The surface that the binder covered on mitochondrial 2,4-dienoyl CoA reductase 1 combined the edge of a β-sheet with a largely hydrophobic patch between strands and helices. The starting design, a 70-residue minibinder, paired its second strand with that edge and laid its second helix across the patch. All structures and binding changes described here were computed, and none was measured.

Target sequence: VAAITRLVGKAAPIPALCPQGLGEPRRRASDDKSRPHASHFPAQAAPMLPPGTFAGKVAFVTGGGTGLGRGMVSMLSALGAQCVIASRKLDVLQQTAAEITAETGNKVHAVQCDVRDPASVKAAVDSAVEVAGLPQVIINNAAGNFVSPSERLSPNAWRTITDIVLNGSAFVTLDLGKRLIQAGKGAAFLAITTIYAESGSGFVVPSAAAKAGVEAMYKSLAAEWGRYGMRFNVIQPGPIRTK

Starting binder sequence: MGRSQTFRFPGGGDFPVRVTTFNDDDDDDADELLAFIEDYFDNGDFDDDVDDDHKLILLAMMVLLRKFSS

This is the structural model for those sequences.
């Protein structure tokens, strides 16, 4: 069913989680059924990292224009990072960048990038370095999904999903990793994968397979590049449920 | 060194949000992440319209990526 909601893509409303917006709990009267705790959070009461935690850092985020990617960019920007957001849809990125910059006061840069194309990745990273500096925080969040029974999957659907998710993550990680090694700088790499990369799930076979590949790549790179001060982590969401 | 560690965080949905770390640094970050997230959900921080799984992901991201700032 197309209703397997892409967990990662549904975080777009999260600008409300910006730490600098915590002066008053945001509520709608229809939502407030008994929230005795919410009104007791002073401006610094949220268990957030200090403002400026990422000051001086450049973050490179694929898929950062919408959903969870946008939420992550908002948070990094609120904590002081300059963020470079990269996807195929430059107009969406430009709107998101402008909105987050206005909200946080820290610049967000939009660059067009098709992660399936290594030349596009190189050009996007070149632009990021030019406008903001060498990224040391890298989030591989670009995703694709195709819901289908496996017996009806076309080879093109398989190739498209594995190219976006697995090959795209590899192209970004390897390009930036080589630059970081040559510059003598460490980095933190984060990939958004899925619980299904380990457990499996029907009807999303290409995405689950590609995300398992990303986890395997990060495991190997952590062993290989840990000595360069590079760290590799994944967050593995399941299906999102709301009350 | 080279070990992966997987931590599971109960969200608001049917399945946990998992976080897997791949570097075998001497870091209390995983334990700190657990404590930070549990304290956050016990105290109700960011108790607004954002669902619990998104909050978990954002909190995990902040802790996992902050090492460069320290």
């Amino acid at each position: 069913v197309a209703a397997i909601t892409r967990l990662v893509g549904k975080a777009a409303p999260i600008p409300a989680l910006c730490p600098q917006g915590l002066g008053e709990p945001r509520r709608r009267a229809s939502d407030d059924k008994s929230r005795p705790h919410a009104s007791h959070f002073p401006a610094q009461a949220a268990p957030m990292l200090p403002p400026g935690t990422f000051a001086g850092k450049v973050a490179f985020v694929t898929g950062g224009g919408t959903g969870l990617g946008r939420g992550m960019v908002s948070m990094l920007s609120a904590l002081g990072a300059q963020c470079v957001i990269a996807s195929r849809k430059l107009d969406v990125l430009q709107q998101t960048a402008a909105e987050i910059t206005a909200e946080t006061g820290n610049k967000v840069h939009a660059v067009q990038c098709d992660v399936r194309d290594p030349a596009s990745v190189k050009a996007a990273v070149d632009s990021a370095v030019e406008v903001a500096g060498l990224p040391q925080v890298i989030i591989n969040n670009a995703a694709g999904n195709f819901v289908s029974p496996s017996e009806r999957l076309s080879p093109n659907a398989w190739r498209t999903i594995t190219d976006i998710v697995l090959n795209g993550s590899a192209f970004v990680t390897l390009d930036l990793g080589k630059r970081l090694i040559q510059a003598g700088k460490g980095a933190a790499f984060l990939a958004i994968t899925t619980i299904y990369a380990e457990s499996g799930s029907g009807f999303v076979v290409p995405s689950a397979a590609a995300k398992a590949g990303v986890e395997a790549m990060y495991k190997s790179l952590a062993a290989e590049w840990g000595r360069y001060g590079m760290r590799f982590n994944v967050i593995q969401p399941g299906p999102i449920r709301t009350k | 060194m080279g070990r992966s560690q997987t931590f599971r965080f109960p969200g608001g949905g049917d399945f946990p949000v998992r976080v897997t770390t791949f570097n075998d640094d001497d870091d209390d970050d995983a334990d700190e992440l657990l404590a930070f997230i549990e304290d956050y959900f016990d105290n109700g921080d960011f108790d607004d319209d954002v669902d619990d799984d998104h909050k978990l992901i954002l909190l995990a991201m902040m802790v996992l990526l902050r090492k460069f700032s320290s």

The first variant combined D14W and N23W, and computed binding went down. The binder's loop residue D14 had only grazed target R241, whereas N23, on the second strand, had hydrogen-bonded to the backbone of target M230 and F232. With two bulky tryptophans, the binder could not be placed with confidence, leaving the cause uncertain. The starting design remained the running best.

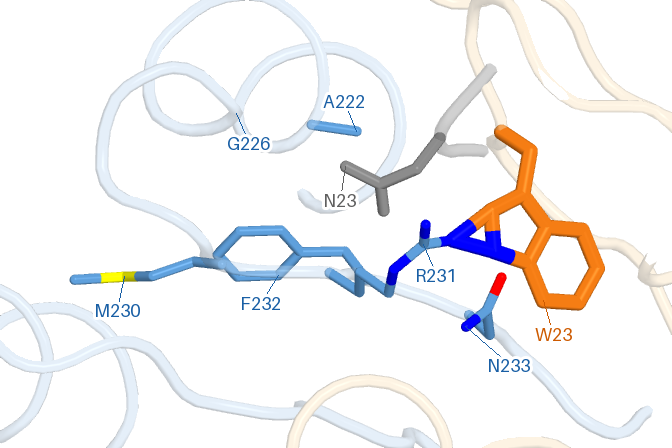
N23W near target M230, R231 and F232, with the old side chain in gray, the new one in orange and target residues in blue. In every panel, a dashed line is a polar contact in that particular model; only those that persist from model to model count as bonds in the text.

N43S with D45V left predicted binding about the same. These binder residues, in the first helix and the following loop, had only brushed target F41, and neither replacement made a steady contact. The binder shifted, but both positions appeared peripheral, and the pair was not kept.

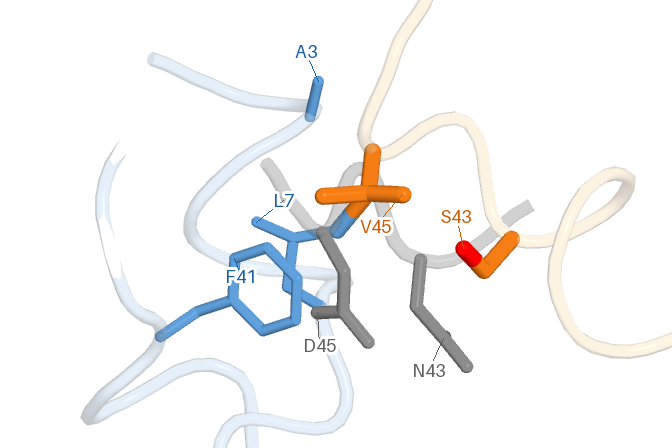
D45V and N43S near target A3, L7 and F41, with the old binder overlaid on the new pose.

D53Q, in the second helix, was predicted to boost binding. The aspartate had scarcely reached target P239 and I240. The longer, neutral glutamine packed against target L68 and hydrogen-bonded to its backbone, while a shift brought binder H54 and I57 against target I4. Reach and an amide able to donate a hydrogen bond probably both helped. This variant became the running best.

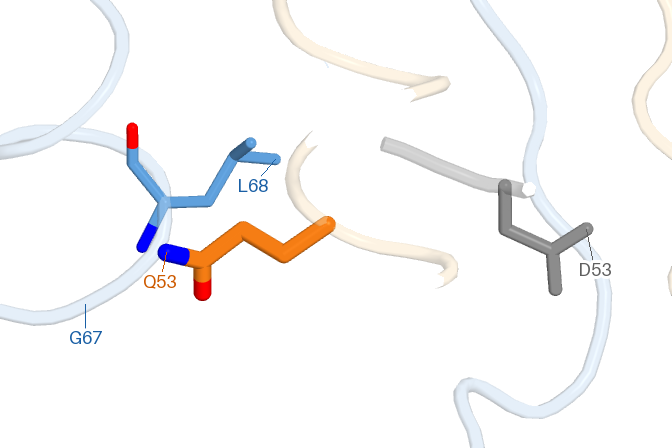
D53Q beside target G67 and L68, with the old binder overlaid on the new pose.

Replacing two charged residues, through D52A and R66A, was predicted to be harmless. Binder D52, in the second helix, gave up a salt bridge and a hydrogen bond with target R241, and the alanine packed against target I240. Binder loop residue 66 lost its contacts with target R231, but also an unfavorable pairing of positive charges. These effects may have canceled, and the running best was unchanged.

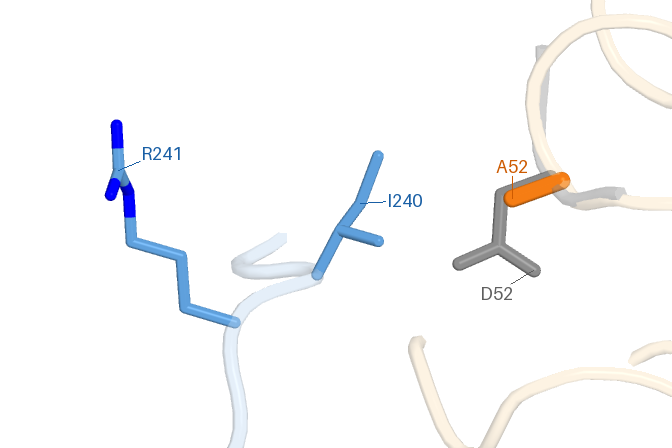
D52A beside target I240 and R241.

D29Q and F36Y, both in the first helix, also made little difference to computed binding. Binder residue 29 had no steady target contact before or after. At position 36, phenylalanine had rested on target I14 and L17, and tyrosine rested on L17 and M48, exchanging one nonpolar neighbor for another. Neither replacement was retained.

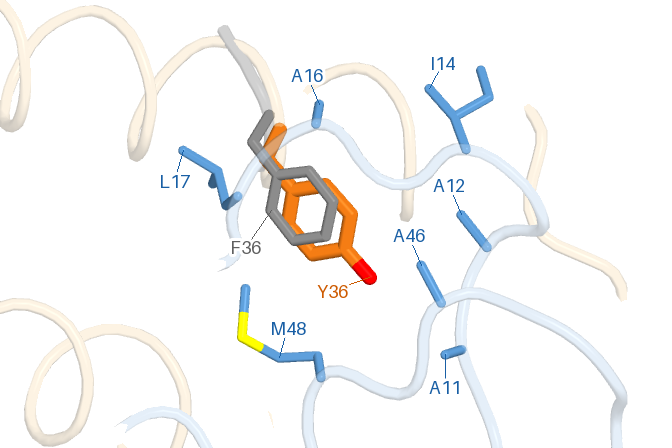
F36Y near target I14, L17 and M48.

I57F with L64W produced a large predicted loss. Both positions lay in the second helix, where binder I57 had packed against target I4, L68, G71, M72 and M75, and binder L64 against target F54, V137, I139 and L190. No reliable pose emerged for the variant. Aromatic rings may have been too large for these enclosed sites, and the pair was discarded.

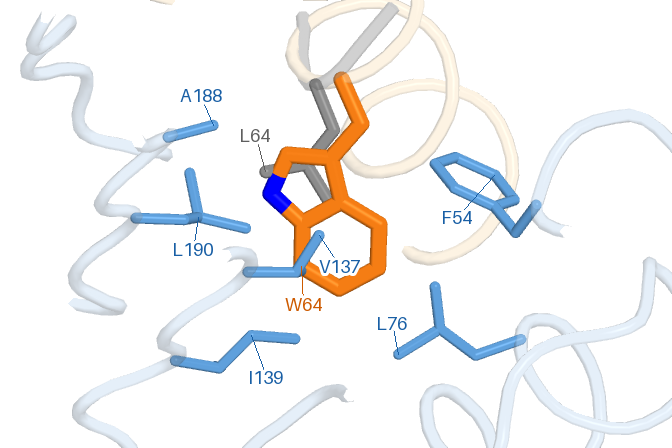
L64W among target F54, V137, I139 and L190.

F36I alone left computed binding essentially unchanged. The binder's isoleucine lost the ring's packing against target I14 and L17 and only skimmed M48, while binder M62 gained contact with that methionine. An aromatic ring at position 36 therefore seemed dispensable, although the running best kept its phenylalanine.

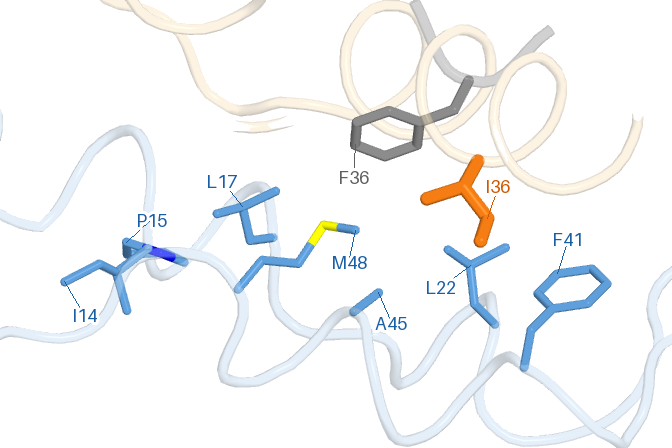
F36I near target I14, L17 and M48.

The variant carrying M1E and L64W was predicted to bind worse. In the binder's first strand, M1 had packed against target K219 and A223, whereas glutamate hardly touched K219. Binder W64 made no steady target contact, and the second helix lost packing against target I4 and I235. This again suggested that tryptophan fitted the leucine's pocket poorly, though M1E may have contributed. The variant was dropped.

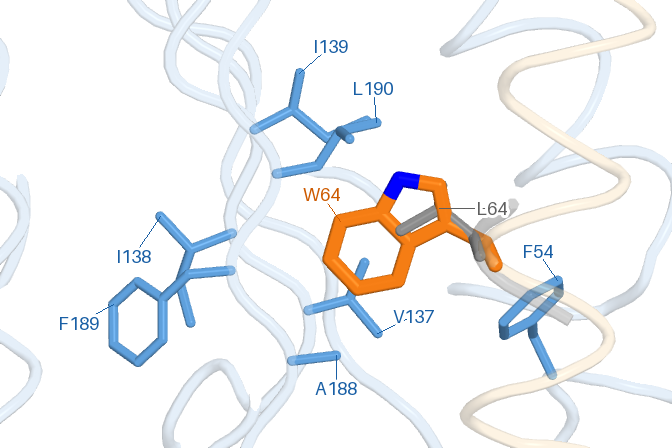
L64W with target F54, V137, I139, A188 and L190.

F22L and Q53N together were predicted to diminish binding. On the binder's second strand, L22 preserved the backbone pairing with target F232 and packing against Y218 and K219, but lost E215 and V234. Binder N53, one methylene shorter than glutamine, lost both the hydrogen bond and the packing with target L68. That fitted a need for reach at position 53, without excluding a cost from F22L. Neither was kept.

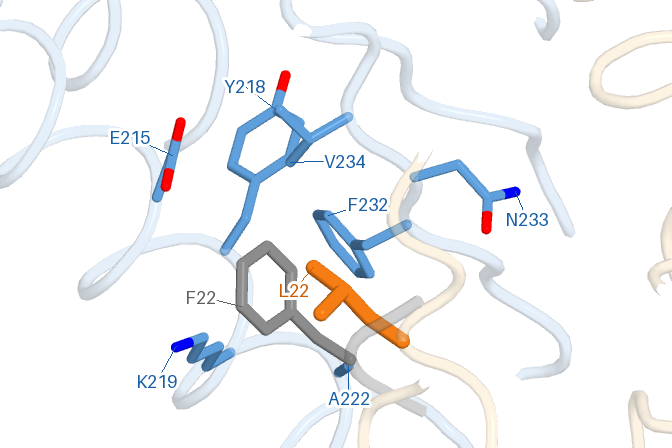
F22L among target E215, Y218, K219, F232 and V234.

F15T with T21V gave a predicted gain. In the binder's loop, F15 had packed against target P239 and I240; the smaller, polar threonine packed against G238 and I240 and hydrogen-bonded to the backbone of P239. On the second strand, binder V21 touched target F232 and N233 only lightly, where threonine had packed against N233. The new hydrogen bond was a plausible benefit, but the two effects could not be separated. Both replacements entered the running best.

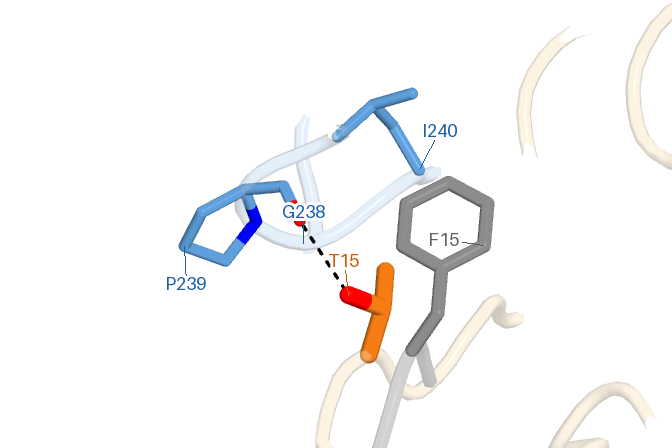
F15T beside target G238, P239 and I240, with the old binder overlaid on the new pose.

With V21S alone, computed binding went down. The binder's serine formed a hydrogen bond to target N233, but the pose shifted, and binder R66 lost its own bond to that residue while binder Y40 left target M48. Valine, like the original threonine, is β-branched and favors strand geometry, which may have mattered more than an added polar contact. V21 stayed.

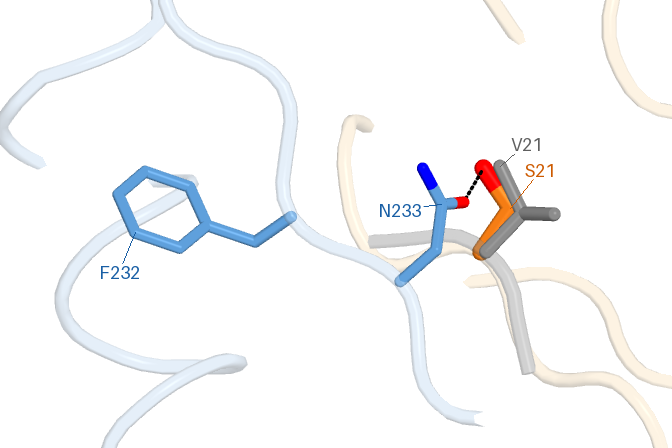
V21S beside target F232 and N233, with the old binder overlaid on the new pose.

The pair F46I and L56M was predicted to be harmful. Binder loop residue 46 made no steady target contact in either form. In the second helix, L56 had bridged target L68, P237 and I240, while methionine held only the latter two. Branched leucine may have filled this space better, although an effect of F46I on the binder's fold remained possible. The running best stood.

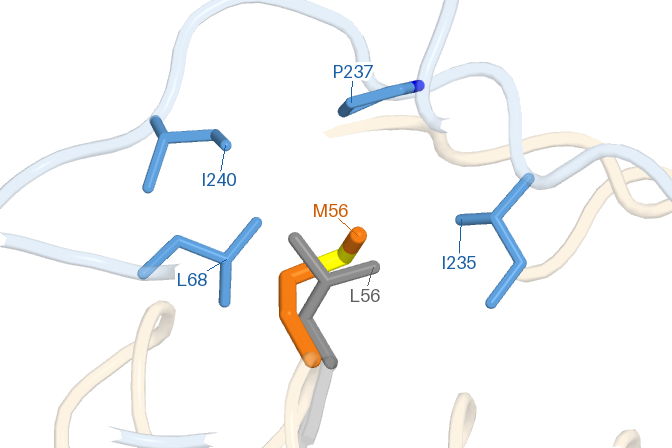
L56M among target L68, P237 and I240.

F22Y with Y40H brought no clear change in predicted binding. Binder Y22 kept the phenylalanine's packing against target Y218, K219, F232 and V234, along with the backbone pairing. In the first helix, binder H40 rested on target M48 as tyrosine had. The rings appeared largely interchangeable, and neither replacement was adopted.

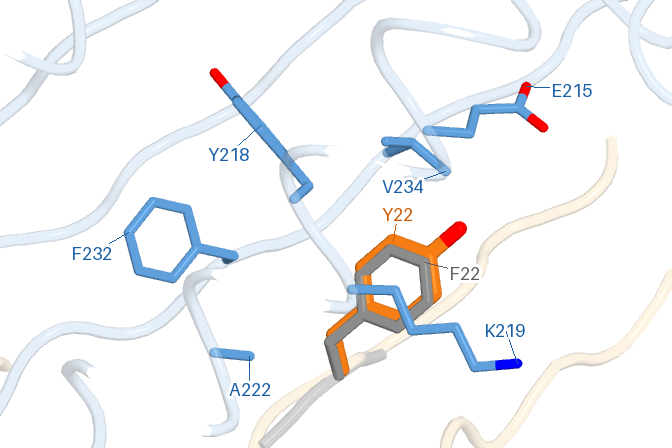
F22Y among target Y218, K219, F232 and V234.

The variant with D14G and F22I was predicted to bind better. Binder residue 14 had no steady target contact as aspartate or glycine. Binder I22 lost packing against target V234, kept Y218, K219 and F232, and added a backbone hydrogen bond to N233. Leucine had made the same contacts in a variant that fared worse, so contacts alone did not explain the gain. Isoleucine's preference for strands or glycine's flexibility may have helped. Both were carried into the running best.

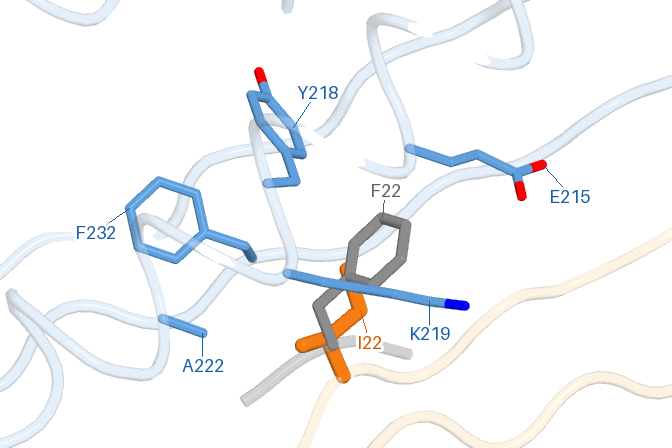
F22I near target Y218, K219 and F232, with the old binder overlaid on the new pose.

I57V was predicted to be harmless. The binder's shorter valine no longer reached target L68 but still packed against G71, M72 and M75. The site evidently tolerated a slightly smaller branched side chain, but with no advantage, I57 was retained.

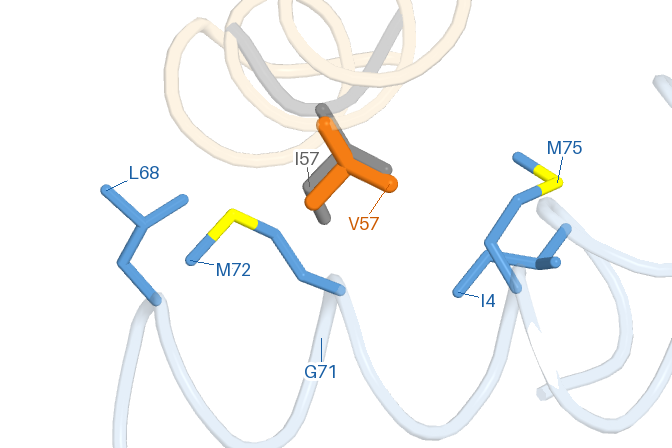
I57V near target L68, G71, M72 and M75.

Computed binding fell sharply with L56N and L64F. Polar N56 in the binder lost all of leucine's packing against target L68, P237 and I240. Binder F64 kept target L190 but left F54, V137 and I139 for N233 and I235, and binder I22 lost its backbone pairing with target F232. Disturbing two hydrophobic anchors probably unseated the helix and, with it, the strand. Both leucines stayed.

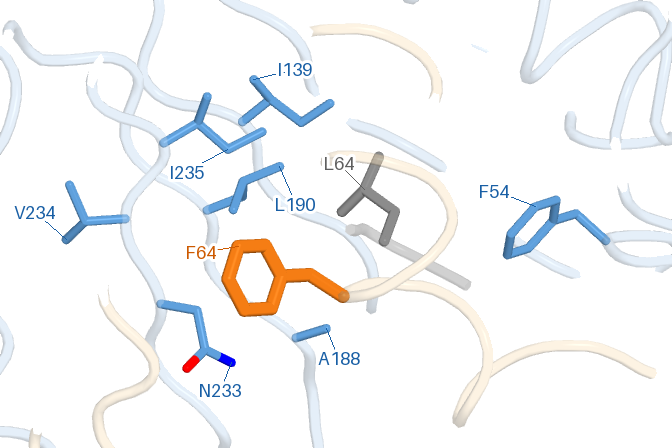
L64F near target F54, I139, L190, N233 and I235.

N23E with M61A was predicted to be helpful. By this stage binder N23 had no steady target contact, and glutamate made none either. In the second helix, binder M61 had touched target L49, M72, M75, L76 and L79, whereas alanine touched only M75. New packing appeared elsewhere, with binder P16, I22 and V63 meeting target I195, A222 and I235, respectively. Removing bulk may have let the binder settle, though neither replacement was tested alone. This variant became the running best.

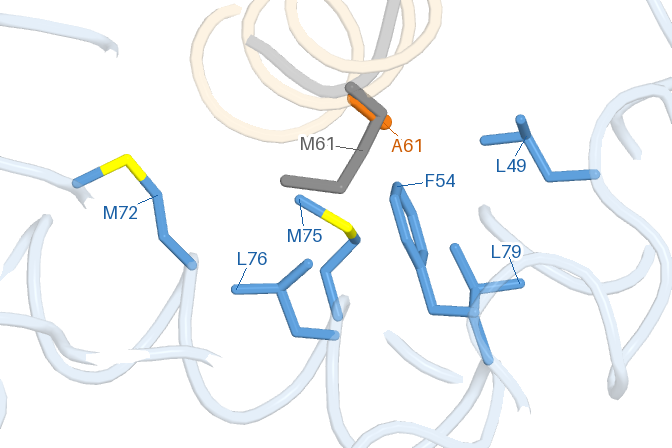
M61A near target L49, M72, M75, L76 and L79.

K55A and L59Q, both in the second helix, caused a large predicted loss. Binder K55 had made no steady target contact, and alanine only grazed target A45. Binder L59 had packed against target I235, but the variant adopted a different pose, with Q59 hydrogen-bonded to the backbone of target A46 and M48. Loss of the nonpolar contact plausibly allowed this rearrangement, although K55A could have shared responsibility. The pair was rejected.

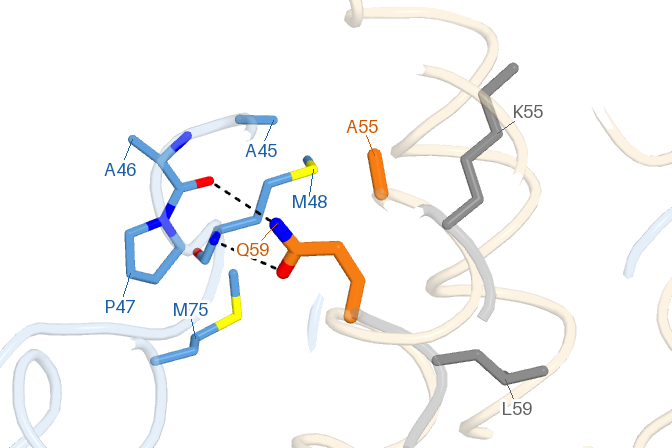
L59Q and K55A near target A45, A46, P47, M48 and M75, with the old binder overlaid on the new pose.

The best design overall carried D14G, F15T, T21V, F22I, N23E, D53Q and M61A. It was predicted to bind far better than the starting design, with a confidently modeled interface.

Final binder sequence: MGRSQTFRFPGGGGTPVRVTVIEDDDDDDADELLAFIEDYFDNGDFDDDVDDQHKLILLAAMVLLRKFSS

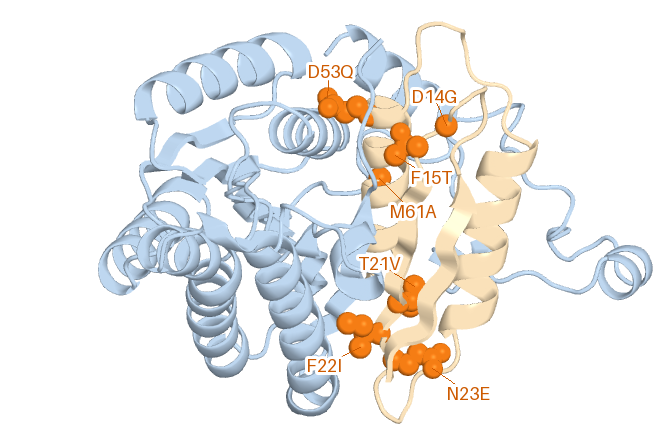
The final complex, with the target in pale blue, the binder in pale orange and side chains that differ from the start as orange spheres.

The predictions favored a binder that gripped this target with both a strand and a helix. Binder P16, R18, T20 and I22 paired through their backbones with target G238, Q236, V234 and F232, and binder R18 added a salt bridge to target E198. Valine was preferred to serine at binder position 21, while position 22 accommodated isoleucine or an aromatic ring. Binder T15 and Q53 suited the margins, where small polar or long amide side chains could meet the target's backbone or adjacent residues.

Along the binder's helix, the predictions favored medium-sized aliphatic side chains: leucine at 56 against target L68, P237 and I240, isoleucine or valine at 57 against G71, M72 and M75, leucine at 59 against I235, and leucine at 64 against V137, I139 and L190. Alanine sufficed at binder position 61. The features to avoid, mostly inferred from paired replacements, were aromatic bulk at binder positions 57 and 64, polar side chains at 56 and 59, and a shorter side chain at 53.